# Refining a nanobody against a winged helix-turn-helix transcriptional regulator

Target, a winged helix-turn-helix transcriptional regulator: MDTMQKLSQERVEFAANMFKLLGHPLRLRIVELLDLQGEMTVTEIQTAVEEPQSTVSIYLNRMKTVGLLTSRREGNQSFYTLAEPKLRTLLDCLRGCPLDE

Starting nanobody, numbered sequentially along the chain: QVQLVESGGGLVQAGGSLRLSCAASGYTSSIGLMGWFRQAPGKEREGVAAMFRSDGGTLYADSVKGRFTISRDKGKNTVYLQMDSLKPEDTATYYCAAYYRTRSGGLDVQWGQGTQVTVSS

The predicted pose of the binder on its target:
Amino acid sequence: MDTMQKLSQERVEFAANMFKLLGHPLRLRIVELLDLQGEMTVTEIQTAVEEPQSTVSIYLNRMKTVGLLTSRREGNQSFYTLAEPKLRTLLDCLRGCPLDE
Amino acid sequence: QVQLVESGGGLVQAGGSLRLSCAASGYTSSIGLMGWFRQAPGKEREGVAAMFRSDGGTLYADSVKGRFTISRDKGKNTVYLQMDSLKPEDTATYYCAAYYRTRSGGLDVQWGQGTQVTVSS
């Protein structure tokens, strides 16, 4: 696979991932939290979004698999962060409007 | 809050065209992105096209790129989806979505009621 073909495939995956994020409010909330906090454990994310741990874990694994998040292991804990810089651009665009009130 | 009114669905033969519209009302300055999702029976809802309010930047699903065009009126509160070269696989309920900033500074989504698009072979 040459460099130009790889870049084209990455653009297709990015657009698809953006729509998957936009179609899932919990994924969008998780991305927003990680943008603000930088790095969080599964337990910290679970507490913040107030959802069952199993639900949060499934969403995090799927988001990591598609390249939205990355994780690192330290001891017995996994720490999640944003993997894609363009997510910040998306959030900034969405945040550019006044508060709803 | 934000309210969405959508229209334009219907039955059309393959190769035909339809135009969907979605008008936002209420506190529309809180909206950062408007767009369209669709859902066929037995399938997950998928993104189709979206437009950022601030700069008019667009997103398209690969399956509709080159056939569908999202646009907006001068006021930026109504978005349109021009659907050309329609195929039977485009058959779905189409939902308008508006992503907006909540009072707490978070992000949420408002969905339209959905409009049926049916493309016959």
């Amino acid at each position: 696979m040459d460099t130009m073909q790889k870049l084209s495939q990455e653009r297709v995956e990015f657009a698809a991932n953006m729509f998957k994020l936009l179609g899932h409010p919990l994924r969008l909330r998780i991305v927003e939290l990680l943008d603000l906090q930088g790095e969080m454990t599964v337990t910290e994310i679970q507490t913040a979004v107030e959802e069952p741990q199993s639900t949060v874990s499934i969403y995090l694994n799927r988001m990591k698999t598609v390249g939205l998040l990355t994780s690192r292991r330290e001891g017995n804990q996994s720490f999640y962060t944003l993997a894609e810089p363009k997510l910040r651009t998306l959030l900034d665009c969405l945040r550019g409007c006044p508060l709803d009130e | 809050q934000v309210q969405l009114v959508e229209s334009g669905g219907g039955l059309v033969q393959a190769g035909g065209s339809l135009r969907l519209s979605c008008a936002a009302s209420g506190y529309t300055s809180s909206i950062g992105l408007m767009g369209w999702f669709r859902q066929a029976p037995g399938k997950e809802r998928e993104g189709v096209a979206a437009m950022f309010r601030s700069d008019g930047g667009t997103l398209y699903a690969d399956s509709v790129k080159g056939r569908f065009t999202i646009s907006r009126d001068k006021g930026k509160n109504t978005v349109y989806l021009q659907m050309d070269s329609l195929k039977p696989e485009d058959t779905a309920t189409y939902y308008c979505a508006a992503y907006y900033r909540t009072r707490s500074g978070g992000l949420d989504v408002q969905w339209g009621q959905g409009t049926q698009v049916t493309v016959s072979s």

Every structure here is computed, and every binding outcome is a prediction drawn from a modelled interface, not a measurement.

## 1. Arg101Met

Arg101, in the binder's CDR3, hydrogen-bonds to the backbone of target Arg95 and Cys97 and rests against Arg95 and Leu99. Per the model, binding after Arg101Met moves downward relative to the parent sequence, here the starting design.

The variant has no reliable placement on the target. Methionine is long and flexible but lacks arginine's charge and hydrogen-bond donors, which this site probably needs. Arg101 stays.

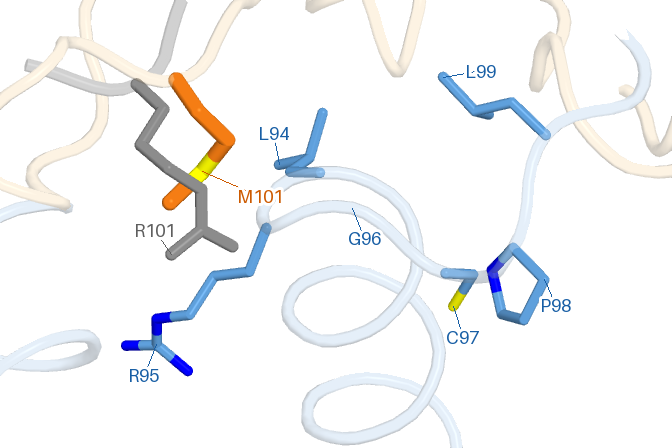
Arg101Met beside target Arg95, Cys97 and Leu99, with the old side chain in gray, the new one in orange and target residues in blue. Here and below, any dashes link polar atoms that lie close in one sampled model; some don't hold up in repeat predictions, and the text doesn't count them.

## 2. Tyr27Arg

Tyr27, in CDR1, lies against Asp100 in the target's C-terminal tail. In this model, Tyr27Arg appears to leave the binder no better or worse at binding.

Arg27 makes no lasting contact, although a nearby aspartate might seem a natural partner. An exposed charge pair often gains little over contact with water, and the tyrosine contact seems dispensable too. The change is not carried forward.

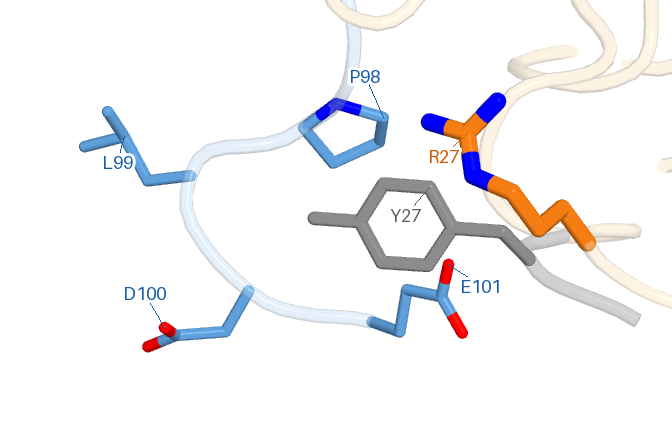
Tyr27Arg with target Pro98, Leu99, Asp100 and Glu101.

## 3. Tyr99Phe

Tyr99, in CDR3, hydrogen-bonds to the backbone of target Leu22 and packs against Leu22 and Leu28. With Tyr99Phe in place, the target is predicted to be engaged less well than by the parent sequence.

The model cannot settle on a binding arrangement. Phenylalanine lacks only the hydroxyl, which suggests that the hydrogen bond helps locate the ring among the leucines. Tyr99 is retained.

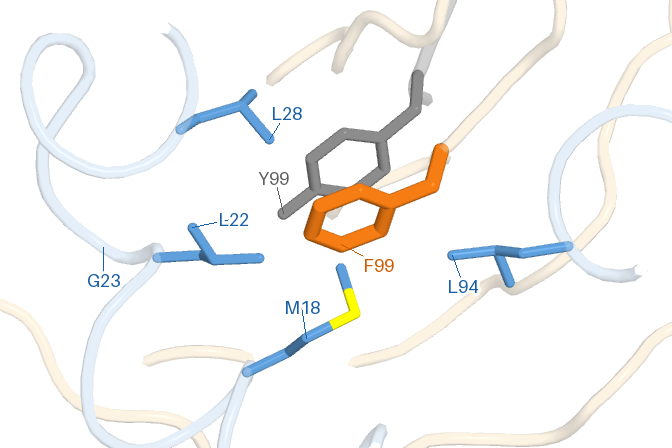
Tyr99Phe with target Leu22, Gly23, Leu28 and Leu94.

## 4. Ser30Gly

Ser30, in CDR1, only grazes target Cys97, Pro98 and Leu99. One would expect the Ser30Gly variant to bind about as tightly as the parent sequence.

The binder shifts, and Gly30 brushes target Leu94, Arg95 and Gly96 instead. Binder Leu59 gains contact with target Ala15, while binder Asp62 loses target Val12. These peripheral exchanges may simply cancel, and the parent sequence stands.

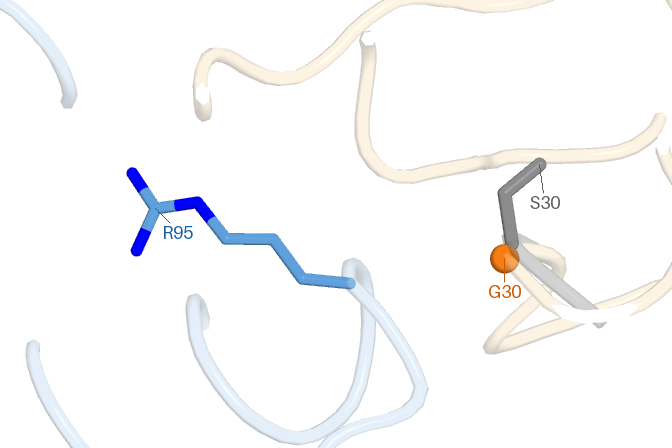
Ser30Gly near target Arg95, with the old binder laid onto the new pose.

## 5. Val109Phe

Val109, in CDR3, has no steady contact with the target. Val109Phe appears detrimental to predicted binding.

No dependable complex emerges, so contacts cannot explain the loss. One possibility is that the large ring crowds the nearby target surface around Pro25 or disturbs CDR3 itself. The change is dropped.

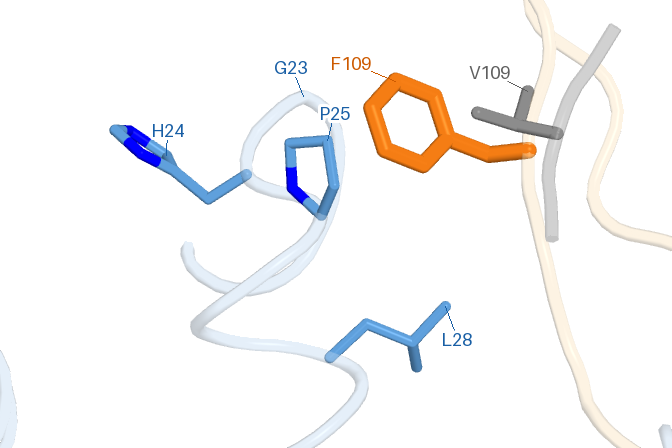
Val109Phe with target Gly23, His24, Pro25 and Leu28.

## 6. Leu107Phe

Leu107, in CDR3, packs against target Leu28, Glu32 and Leu94, all in helices. The Leu107Phe variant shows essentially unchanged binding in the prediction.

Phe107 keeps Glu32 and Leu94 but trades Leu28 for Arg95. Elsewhere, binder Leu59 picks up target Phe14, Ala15 and Met18. The site seems to accept either hydrophobic side chain, and the added contacts bring no clear benefit. Leu107 remains.

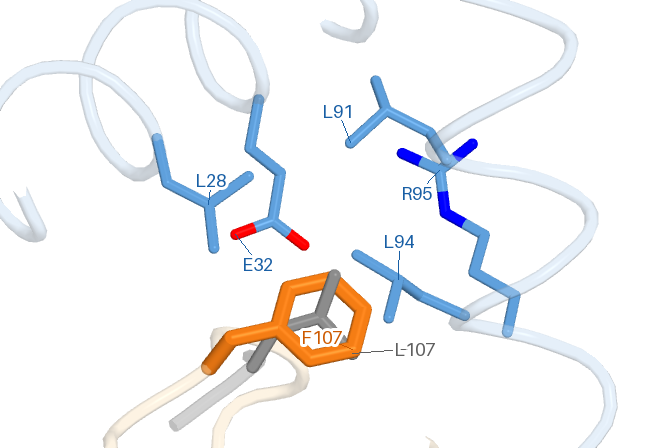
Leu107Phe with target Leu28, Glu32, Leu94 and Arg95.

## 7. Leu33Pro

Leu33, in CDR1, sits against target Leu22 and Leu94. Per the model, binding after Leu33Pro moves upward relative to the parent sequence.

Pro33 keeps Leu94, gives up Leu22 and reaches Cys97. The binder repositions, bringing its framework Trp111 against target Gly23. Proline offers a compact nonpolar surface and restricts the backbone, and either property could help the nanobody seat itself. This variant becomes the parent sequence.

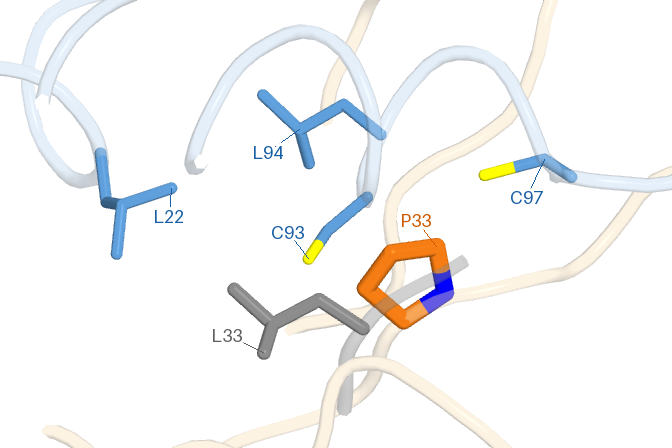
Leu33Pro with target Leu22, Cys93, Leu94 and Cys97.

## 8. Ile31Tyr

Ile31, in CDR1, makes no persistent target contact. In this model, Ile31Tyr appears to leave the binder far worse at binding.

The variant finds no convincing position, so the cause is uncertain. Isoleucine may support the shape of CDR1, or the larger tyrosine may obstruct the target's tail. Having no contact evidently does not make a residue free to change, and Ile31 is kept.

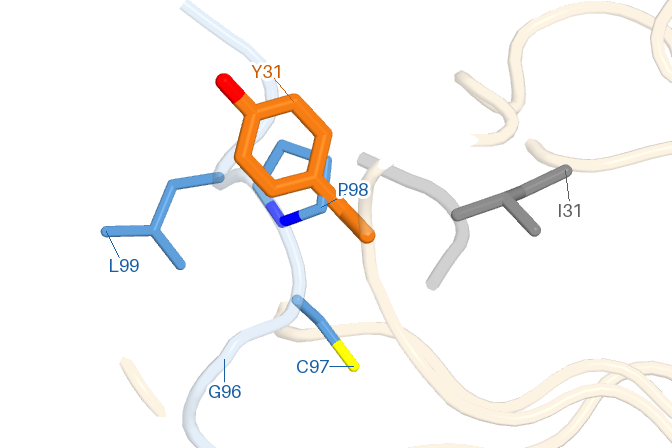
Ile31Tyr near target Gly96, Cys97, Pro98 and Leu99, with the variant laid onto the earlier design's pose.

## 9. Arg101Val

In the current parent sequence, binder Arg101 forms a salt bridge with target Glu32. It also lies against Leu99 and the like-charged Arg95. With Arg101Val in place, the modelled target is engaged far less well.

As with methionine, the model offers no trustworthy complex. Valine removes any repulsion from Arg95, but it also forfeits the salt bridge and arginine's reach. Together, the two variants suggest that a nonpolar side chain cannot do this job. Arg101 stays.

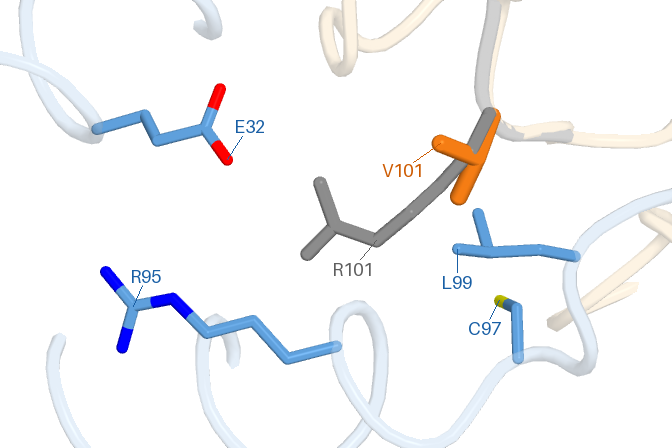
Arg101Val with target Glu32, Arg95, Cys97 and Leu99, with the variant laid onto the earlier design's pose.

## 10. Leu59Tyr

Leu59, in CDR2, packs against Ala15, Met18 and Phe19 on one face of a target helix. One would expect the Leu59Tyr variant to bind far more weakly than the parent sequence.

Its placement on the target is unresolved. Leucine suits this nonpolar face, whereas tyrosine's rigid ring and polar tip may be hard to accommodate. The change is discarded.

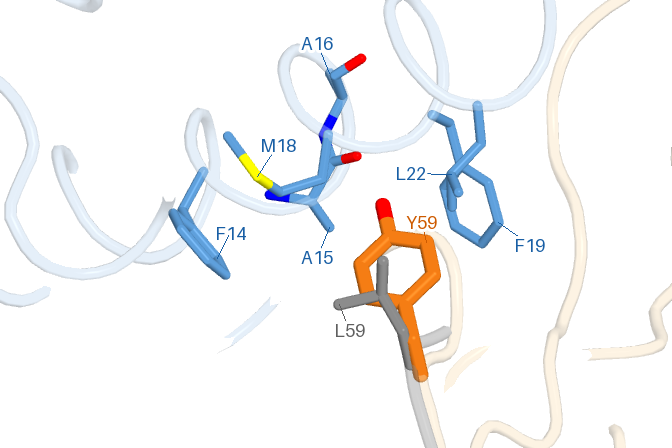
Leu59Tyr with target Ala15, Met18 and Phe19, with the variant laid onto the earlier design's pose.

## 11. Tyr99Trp

Binder Tyr99 now touches target Leu22 and still hydrogen-bonds to its backbone. Tyr99Trp appears beneficial to predicted binding.

Trp99 preserves both interactions and extends to target Leu94. Its indole NH can donate a hydrogen bond as the tyrosine hydroxyl does, while the broader ring spans leucines from separate helices. That combination probably explains the gain, and Trp99 joins Pro33 in the parent sequence.

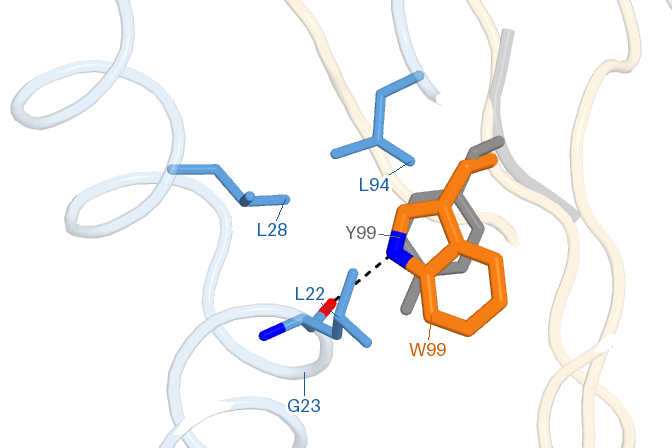
Tyr99Trp with target Leu22, Gly23, Leu28 and Leu94.

## 12. Pro33Leu

Binder Pro33 currently rests on target Leu94, and this change restores the starting residue. The Pro33Leu variant shows reduced binding in the model.

Leu33 touches both Leu22 and Leu94, but the binder shifts and its Phe52 loses target Leu22. Leucine may take up room that Phe52 uses better. Proline's advantage thus holds alongside Trp99, and it is retained.

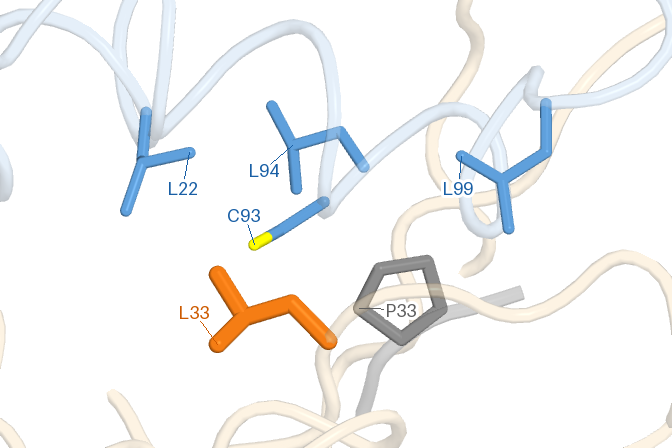
Pro33Leu with target Leu22, Cys93, Leu94 and Leu99.

## 13. Trp99Phe

Binder Trp99 lies across target Leu22 and Leu94, hydrogen-bonded to the Leu22 backbone. Per the model, binding after Trp99Phe moves sharply downward.

Phenylalanine here again leaves the complex poorly defined. It is smaller than tryptophan and has no side-chain donor. Since tyrosine and tryptophan both fare better, the hydrogen bond is the likely common requirement. Trp99 remains.

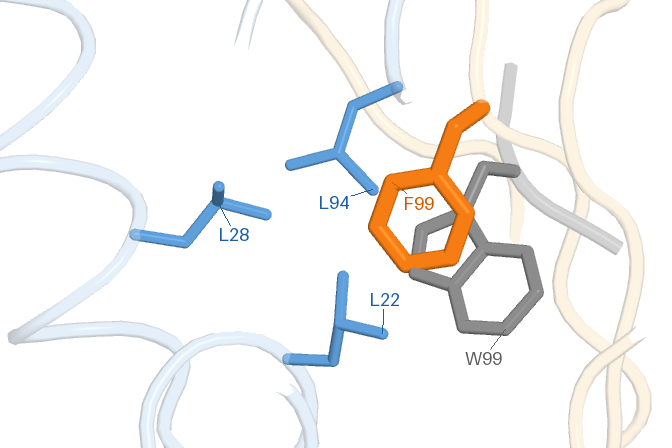
Trp99Phe with target Leu22, Leu28 and Leu94.

## 14. Pro33Gly

This change replaces binder Pro33, which contacts target Leu94, with the smallest residue. In this model, Pro33Gly appears to leave the binder worse at binding.

Gly33 holds no steady contact, and the binder moves. Its Phe52 exchanges target Leu22 and Leu90 for Met18, its Leu59 exchanges Phe19 for Phe14, and its Thr58 gains a backbone hydrogen bond to target Arg11. Merely making room is apparently not enough: proline's packing, rigidity or both seem to matter. Pro33 is kept.

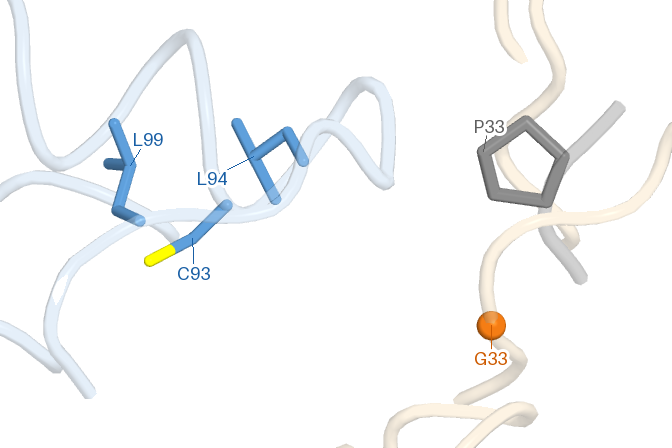
Pro33Gly with target Cys93, Leu94 and Leu99.

## 15. Phe52Asn

Phe52, in CDR2, covers a hydrophobic patch formed by target Leu22, Leu90 and Cys93. With Phe52Asn in place, the target is predicted to be engaged less well than by the parent sequence.

Asn52 retains only Cys93. The short, polar amide no longer reaches the leucines, and this lost packing probably accounts for the decline. Phe52 stays.

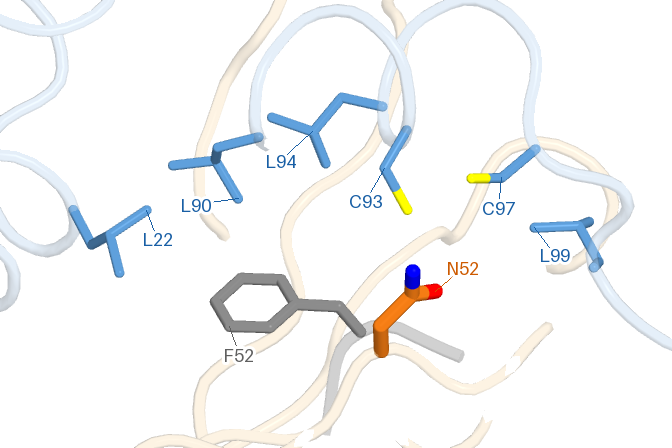
Phe52Asn with target Leu22, Leu90, Cys93 and Leu94.

## 16. Tyr100Phe

Tyr100, in CDR3, has no stable contact with the target. One would expect the Tyr100Phe variant to bind more tightly than the parent sequence.

The binder shifts, and its Phe100 packs against target Asp100. Binder Thr28 meets target Glu101, and binder Pro33 regains Cys97. Binder Arg101 forms a backbone-to-backbone hydrogen bond with target Pro98 and is no longer close to the positive charge of Arg95.

Removing the hydroxyl may let the target's tail settle against the binder, so the gain could be spread over several residues. This variant becomes the parent sequence.

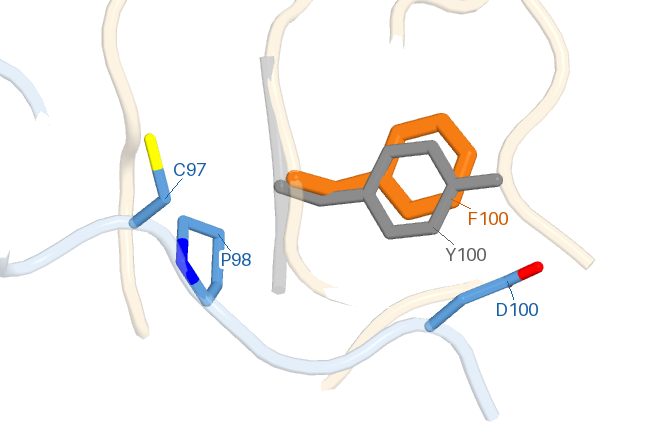
Tyr100Phe with target Cys97, Pro98 and Asp100.

## 17. Arg53Ser

Arg53, in CDR2, touches target Cys97 in the starting design but has no steady contact in the current parent sequence. Arg53Ser appears inconsequential for predicted binding.

Ser53 makes no lasting contact either. Backbone-to-backbone hydrogen bonds appear from binder Gly26 to target Glu101 and from binder Thr28 to target Leu99, against which Thr28 also packs. These bring no clear gain, and position 53 seems to contribute little. The change is not adopted.

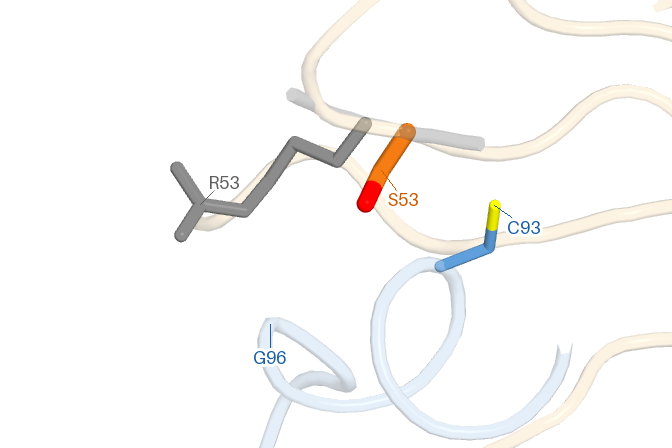
Arg53Ser with target Cys93 and Gly96.

## The resulting design

The best design overall is variant 16, which carries Leu33Pro, Tyr99Trp and Tyr100Phe. It is predicted to bind far better than the starting nanobody, and its interface is modelled with confidence.

Final sequence: QVQLVESGGGLVQAGGSLRLSCAASGYTSSIGPMGWFRQAPGKEREGVAAMFRSDGGTLYADSVKGRFTISRDKGKNTVYLQMDSLKPEDTATYYCAAWFRTRSGGLDVQWGQGTQVTVSS

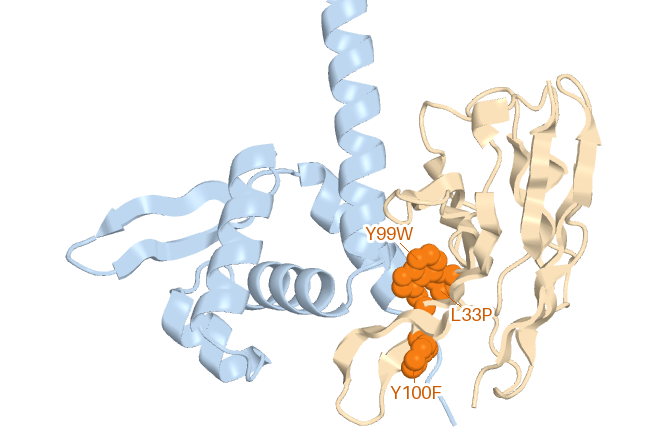
The whole final complex, with the target in pale blue, the binder in pale orange and side chains that differ from the start as orange spheres.

## What this target wants from a binder

The predictions favor hydrophobic coverage of the target's helical surface around Phe19, Leu22, Leu90 and Leu94. Binder position 99 does best with a broad aromatic that also donates a hydrogen bond to the Leu22 backbone, with tryptophan ahead of tyrosine. Phenylalanine suits position 52, leucine suits position 59, and position 107 accepts either. Proline at 33 outperforms both leucine and glycine. Framework Phe37 and Trp111 also contact this surface, though neither is varied here.

Toward the target's tail, the predictions favor arginine at binder position 101, paired with target Glu32, and phenylalanine over tyrosine at position 100. Binder positions 27, 30 and 53 tolerate the changes tried but gain nothing from them.

The model argues against a nonpolar residue at binder position 101, phenylalanine at 99, a small polar residue at 52, and the bulkier aromatics tried at 31, 59 and 109. Extra contacts alone are a poor guide: the favored changes keep the hydrophobic packing and polar anchors while adjusting the fit around them.